Side-chain changes in an antibody Fv against SpoIIID

The binder covered a largely helical surface near the N-terminus of SpoIIID, a sporulation transcriptional regulator from Bacillota, where acidic side chains lay among aromatic residues and arginines. All structures and binding effects here were predicted by computation, with no experimental measurements.

Target: MRDYIEERAVEIADYIIENSATVRQTAKQFRISKSTVHKDVTERLLQINPSLAQEARKVLDMNKSERHIRGGMATREKYLHQHLRQM

Starting Fv: VH: QVQLQQSAAELARPGASVKMSCKASGYVLTSLSVHWVKQRPGQGLEWIGYIRLNYDKTEYNQNFKDKTTLTADKSSSTAYMQLNSLTSEDSAVYYCARIDFKEFAYYWGQGTLVTVSA VL: DIVLTQSPASLAVSLGQRATISCRASESLSLDGLNLLNWFQQTPGQPPKLLIYGASNLASGVPARFSGSGSGTDFSLNIHPMEEDDTAMYFCQQNLEYPYTFGGGTKLEIK

Structure prediction before any mutation:
């Protein structure tokens, strides 16, 4: 693993944790692809600092849960709107 | 903004050791790394190594592995470099630096001058 | 170790003209679409200052008269128009792999 990539992986994890950042936000900030961000935090960072990798992953999982909750709320709102119209 | 404050200039005799510091202040991430660079008078720059304060991870340029010891105190956000078995070849300014990959920035200390004289 | 060769070692440029400094690497600095080559400016008694990162990206607060180009093994720093404050030493640096290495430097001054 090239040494630049190891340093970057740690920096990415710090950014995610400190800012509660999504993969997309992180990719934009570091000017790399979303798949590179994911690989840095999951595969690469586990080899370097497993504890930091776990902390970063917890933030990313929380962000996915928020998207799922928001999506479920939008679906519920649509259902309620359709129901009210039938009345 | 990270600010790096280095310890004062050192005057030492051949064979002695010196230990210098690099204290980070301002906005500091939980994972701080400090790089060290040597510059002899009128000469170019040589990378010595780095230390990541929160994990005590070090990397050395092999040319400096037997000359230098990098340590840190994360509670004070301070990195240290010790130079051993000093010779006139060690007379130089030593810089510490922080590289910020998300801001694409280098933050440099002001340098610590080491003078080795009989 | 990756060797960086700068040229010229010394350069004098008239005010308002273009200064061009070259850096050649002993192996490719390309990684995943990036070129891991930085340019630094250093005035006497001061630490280095980052001008260009990733071969061509202007660092924050650096005037637009500075620009970088190149890829792989061949890189250039350009200063146009040349101003009095640009009198300094200039170094290229690779941050692809340890040990990070620097070019030998170029002294730039007003003709």
């Amino acid at each position: 693993m090239r040494d630049y990539i190891e340093e970057r992986a740690v920096e990415i994890a710090d950014y995610i944790i400190e800012n509660s950042a999504t993969v997309r936000q992180t990719a934009k900030q570091f000017r790399i692809s979303k798949s590179t961000v994911h690989k840095d935090v999951t595969e690469r960072l586990l080899q370097i600092n497993p504890s930091l990798a776990q902390e970063a992953r917890k933030v990313l999982d929380m962000n996915k849960s928020e998207r799922h909750i928001r999506g479920g709320m939008a679906t519920r709102e649509k259902y309620l709107h359709q129901h009210l119209r039938q009345m | 903004q990270v600010q790096l404050q280095q310890s004062a200039a050192e005057l030492a005799r051949p064979g002695a050791s010196v230990k210098m510091s690099c204290k980070a202040s301002g906005y500091v991430l939980t994972s701080l790394s400090v790089h060290w660079v040597k510059q002899r008078p009128g000469q170019g720059l040589e990378w010595i190594g780095y230390i990541r304060l929160n994990y005590d991870k070090t990397e050395y340029n092999q040319n400096f592995k037997d000359k230098t010891t990098l340590t840190a105190d994360k509670s004070s956000s301070t990195a240290y470099m010790q130079l051993n078995s000093l010779t006139s070849e060690d007379s130089a300014v030593y810089y510490c630096a922080r590289i910020d990959f998300k801001e694409f920035a280098y933050y440099w200390g002001q340098g610590t001058l080491v003078t080795v004289s009989a | 170790d990756i060797v960086l060769t700068q040229s010229p070692a010394s350069l004098a440029v008239s005010l308002g003209q273009r200064a061009t400094i070259s850096c050649r690497a002993s192996e490719s600095l390309s990684l995943d679409g990036l070129n891991l080559l930085n340019w630094f400016q250093q005035t006497p008694g001061q630490p280095p200052k980052l001008l260009i990162y990733g071969a061509s990206n202007l660092a924050s607060g650096v005037p637009a008269r500075f620009s970088g180009s190149g890829s792989g093994t061949d890189f250039s720093l350009n200063i146009h128009p040349m101003e009095e404050d640009d009198t300094a030493m200039y170094f290229c640096q690779q941050n692809l792999e340890y040990p990070y290495t620097f070019g030998g430097g170029t002294k730039l001054e007003i003709k």

Numbering is sequential along each chain. Binder residues are marked VH or VL, and unmarked residues belong to the target. Each design was compared with the template, meaning the best design up to that point.

The first design combined VH K102L+F104V. VH Lys102 had rested against Tyr15, Gln29 and Phe30, and VH Phe104 against Arg31. The pair was predicted to be damaging, and no reliable binding pose emerged. Losing the ring beside Arg31 may have mattered, but the two effects could not be separated.

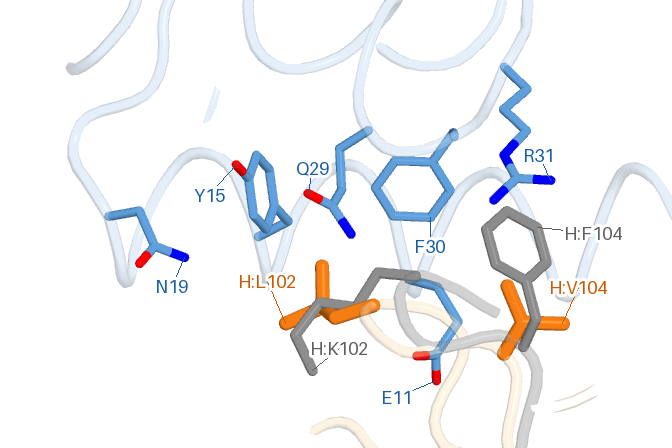
VH K102L+F104V laid onto the template's pose near Tyr15, Gln29, Phe30 and Arg31, with old side chains gray, new ones orange and target residues blue. These views use one predicted model apiece and draw its polar contacts as dashes; the discussion ignores those that don't recur across predictions.

Next came VH R52K + VL L36N. VH Arg52 had touched Val10 and formed a salt bridge with Glu11, while VL Leu36 lay against Tyr4. The modelled interaction got much weaker, and the Fv could not be placed with confidence. Lysine keeps the charge but lacks arginine's broad hydrogen-bonding group, and asparagine is a polar substitute for a greasy contact. Either could have been responsible.

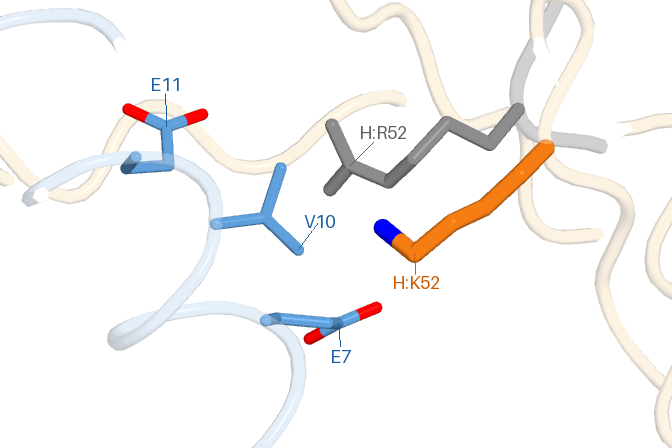
VH R52K with Glu7, Val10 and Glu11.

VL L36M+N95M changed two neighbors of Tyr4: the leucine that packed against it and an asparagine that only grazed it. This was computed to be strongly unfavorable, leaving the binding geometry uncertain. Hydrophobic replacements alone were evidently not enough here, though the blame could not be assigned to one methionine.

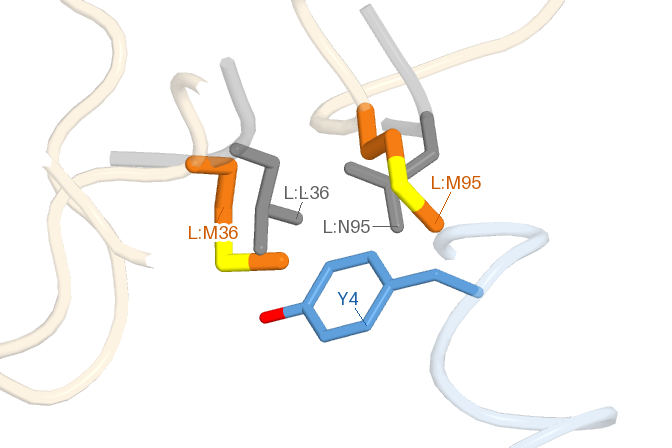
VL L36M+N95M beside Tyr4.

VH F104D put a carboxylate in place of the ring lying on Arg31. The prediction was severely damaging, with no trustworthy pose. An acid beside an arginine looks attractive, but the short aspartate probably could not replace the broad, flat surface of phenylalanine.

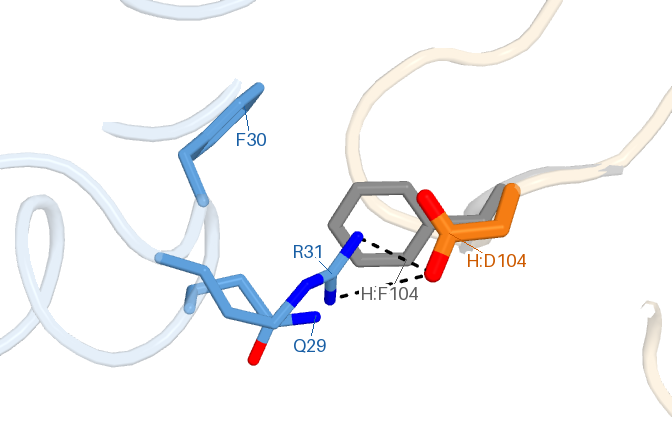
VH F104D with Gln29, Phe30 and Arg31.

VL N95S shortened the asparagine at the edge of Tyr4. The modelled interaction became far weaker, and no dependable pose was found. So faint a contact did not explain the loss; the asparagine may instead have supported the shape of CDR-L3.

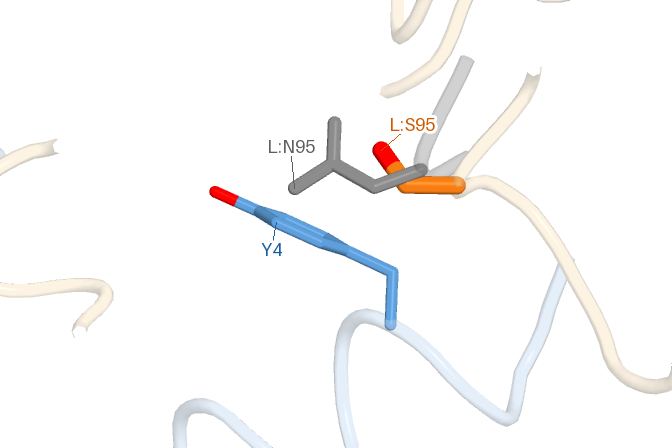
VL N95S beside Tyr4.

VH Y55F removed the hydroxyl from a tyrosine that sat against Leu52. It was predicted to be tolerated, about level with the template, and was not carried forward. The phenylalanine touched Val10 and Ile48 instead, apparently trading one hydrophobic contact for others with little need for the hydroxyl.

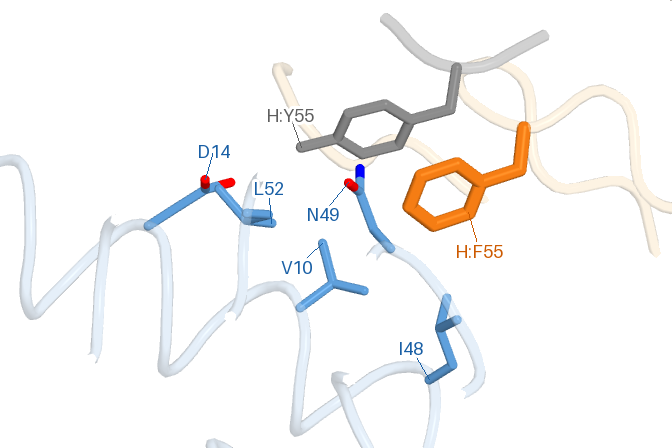
VH Y55F among Val10, Asp14, Ile48, Asn49 and Leu52.

The reverse swap, VH F104Y, added a hydroxyl to the ring against Arg31. It was computed to be unfavorable and gave no reliable pose. Together with the aspartate result, this suggested that the position preferred a ring without a polar group.

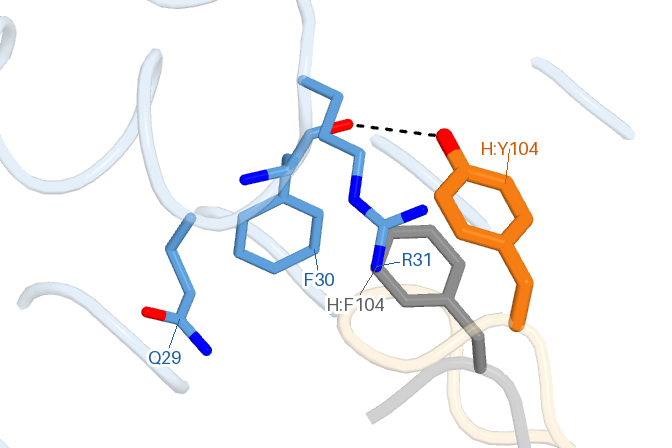
VH F104Y with Gln29, Phe30 and Arg31.

In VH L29H + VL E97Y, the leucine had only brushed Glu18, whereas the glutamate had formed a salt bridge with Arg2. The modelled interaction got weaker, and the pose was uncertain. Giving up the salt bridge was a plausible cause, although the histidine could also have disturbed CDR-H1.

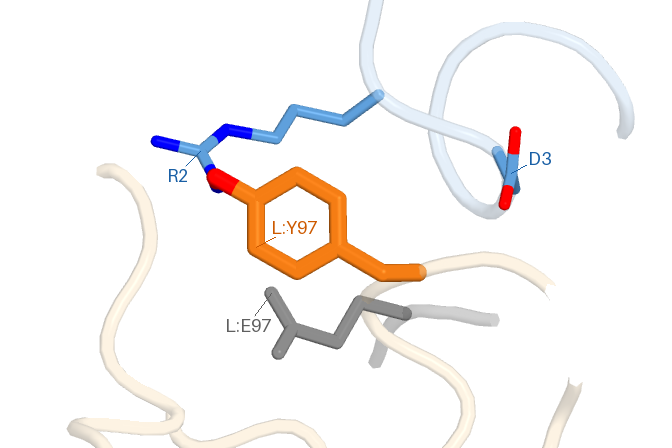
VL E97Y with Arg2 and Asp3.

VH F101L altered a central residue that touched Tyr4, Glu7, Arg8, Glu11 and Phe30. The change was predicted to be advantageous, and this design became the template. Leucine kept those contacts except for Phe30. A smaller hydrophobic side chain may have fitted more comfortably against the helix.

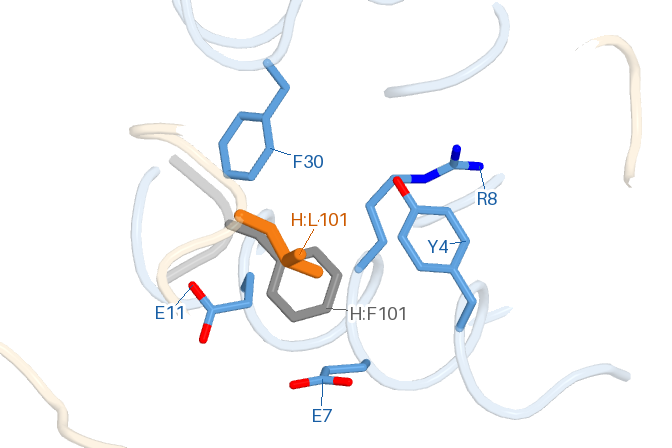
VH F101L among Tyr4, Glu7, Arg8, Glu11 and Phe30.

VL L31V trimmed a leucine that lay on Arg2 and Ile5. The modelled interaction got stronger, so the change joined the template. Valine retained only Ile5, but the surrounding contacts rearranged. VH Tyr50 gained a hydrogen bond to Glu7, and salt bridges formed from VH Arg52 to Glu7 and from VL Asp32 to Arg8. Meanwhile, VH Arg52 lost a bridge to Asp14 and VL Tyr100 its hydrogen bond to Glu7. The shorter side chain perhaps let the Fv settle differently.

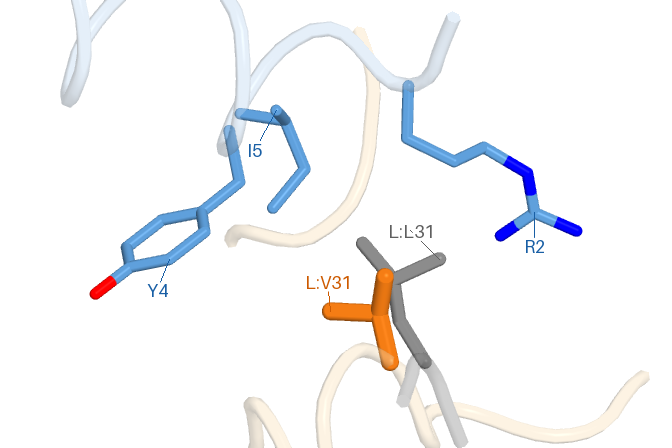
VL L31V with Arg2, Tyr4 and Ile5.

VH T30R+K102A followed. VH Thr30 had hydrogen-bonded to Glu18, and VH Lys102 had touched Tyr15 and Phe30, with a backbone hydrogen bond to Gln29. The combination was computed to be favorable, and both changes were carried forward. The arginine lay along Asp14, Ile17 and Glu18 and made salt bridges with Asp14 and Glu55, while the alanine kept the Gln29 bond and the Phe30 contact. VH Tyr27 gained a hydrogen bond to Glu18 and VH Ser31 a backbone one to Asp14, though VL Asp32 lost Arg8. A long cation seemed well suited to this acidic patch, but neither change was tested alone.

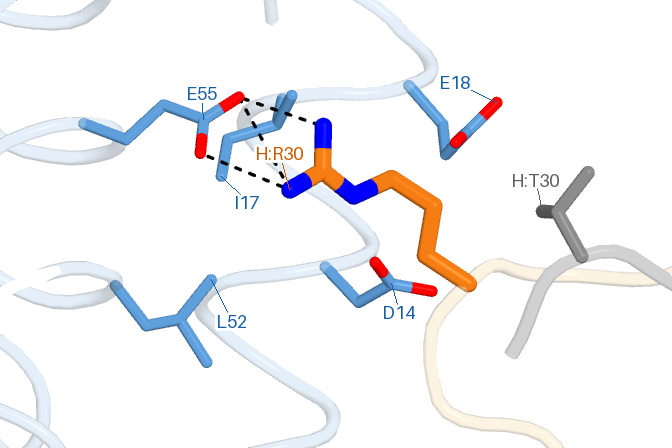
VH T30R with Asp14, Ile17, Glu18, Leu52 and Glu55.

VL N95W put a large ring where asparagine had skimmed Tyr4. It was predicted to be damaging. The tryptophan did pack on Tyr4, as did VL Val31, but VL Asp32 switched from Arg44 to Arg8, and VL Leu96 lost its backbone hydrogen bond with Asp3. Since both smaller and larger replacements had fared poorly, asparagine probably helped position the loop.

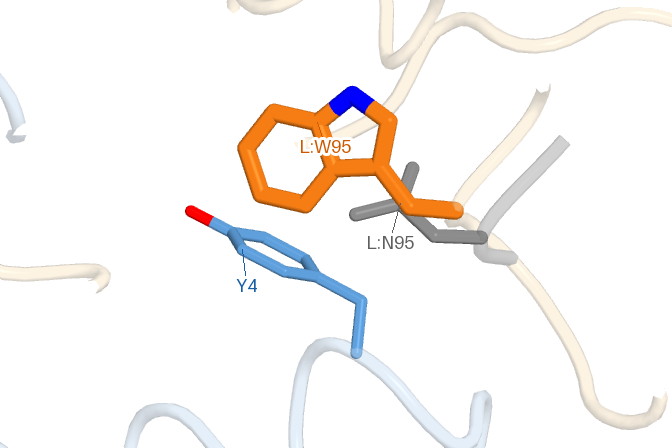
VL N95W beside Tyr4.

VL E97R reversed the charge of the glutamate paired with Arg2. The modelled interaction weakened sharply. The new arginine touched Asp3, and VL Val31 reached Arg2, but two positive charges now sat close together. Replacing a salt bridge with repulsion was the likely cost, consistent with the earlier tyrosine design, which also removed this acid.

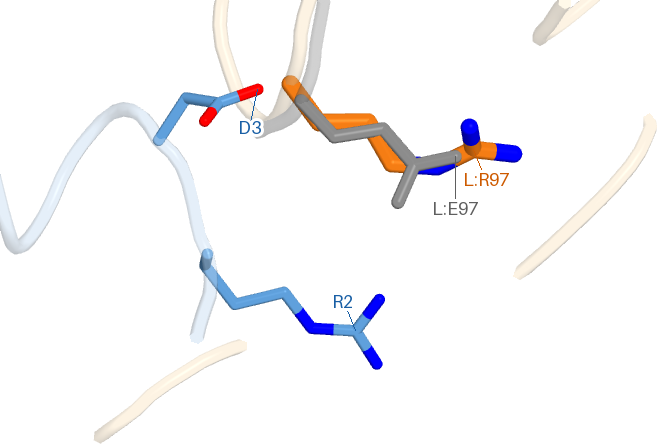
VL E97R with Arg2 and Asp3.

VH A102E+F104D introduced two acids. The alanine had touched Phe30 and bonded through its backbone to Gln29, and the phenylalanine by then lay on both Phe30 and Arg31. The result was computed to be highly unfavorable, with no credible pose. F104D alone had already been very damaging in the starting design, so little could be concluded about the glutamate.

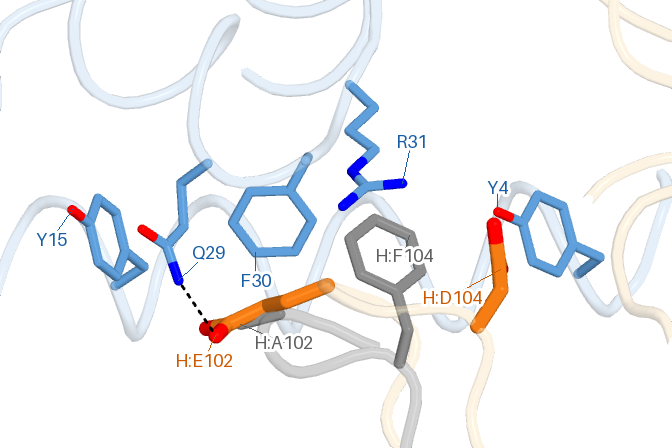
VH A102E+F104D near Tyr4, Tyr15, Gln29, Phe30 and Arg31.

VL D32T neutralized an aspartate that formed a salt bridge with Arg44. This was predicted to be very damaging. Threonine made only glancing contact with Ile5 and Arg8, and the hydrogen bonds from VH Tyr27 to Glu18 and from VL Leu96 to Asp3 disappeared. The acid, which had paired with either Arg8 or Arg44 in different models, probably anchored this edge of the interface.

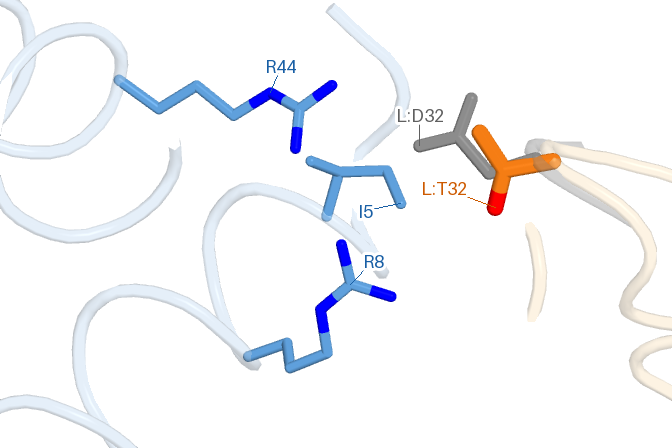
VL D32T with Ile5, Arg8 and Arg44.

VH R98G + VL V31Y changed an arginine that no longer had a consistent target contact and the valine resting on Ile5. The modelled interaction got far weaker, and the complex could not be positioned reliably. Tyrosine may have crowded a site where valine had outperformed leucine, or glycine may have loosened the base of CDR-H3.

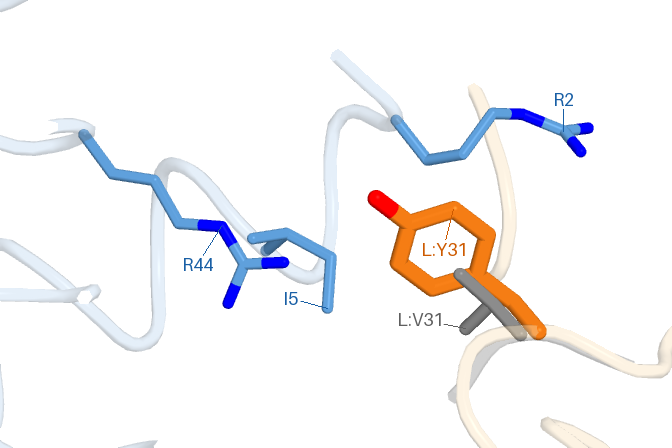
VL V31Y laid onto the template's pose near Arg2, Ile5 and Arg44.

The best design overall carried VH T30R+F101L+K102A and VL L31V. Its predicted interaction was much stronger than that of the starting Fv, and its interface was modelled with confidence.

Final Fv: VH: QVQLQQSAAELARPGASVKMSCKASGYVLRSLSVHWVKQRPGQGLEWIGYIRLNYDKTEYNQNFKDKTTLTADKSSSTAYMQLNSLTSEDSAVYYCARIDLAEFAYYWGQGTLVTVSA VL: DIVLTQSPASLAVSLGQRATISCRASESLSVDGLNLLNWFQQTPGQPPKLLIYGASNLASGVPARFSGSGSGTDFSLNIHPMEEDDTAMYFCQQNLEYPYTFGGGTKLEIK

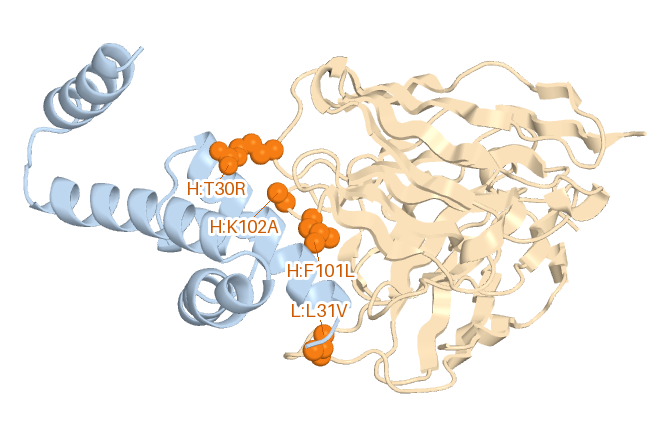
The final complex, with the target pale blue, the binder pale orange and the changed side chains as orange spheres.

The predictions favored a binder that matched this target's charges patch by patch. The acidic helix face was met by VH Arg52, VH Tyr50 and VL Tyr98 at Glu7, and by VH Arg30 at Asp14 and Glu55, although that arginine arrived as one of a pair of changes. The target's arginines at the edge called for acids, with VL Glu97 at Arg2 and VL Asp32 at Arg44.

Between these, the models preferred compact hydrophobic side chains: leucine at VH 101 against Tyr4 and its helix, and valine at VL 31 against Ile5. VL Leu36 also rested on Tyr4, and the backbone of VL Leu96 bonded to Asp3 and Tyr4. Phenylalanine was favored at VH 104, over Phe30 and Arg31, while VH 55 accepted either tyrosine or phenylalanine. The predictions argued against removing either VL acid, placing a positive charge beside Arg2, adding polarity at VH 104, or replacing VL Asn95 merely because it made so little contact.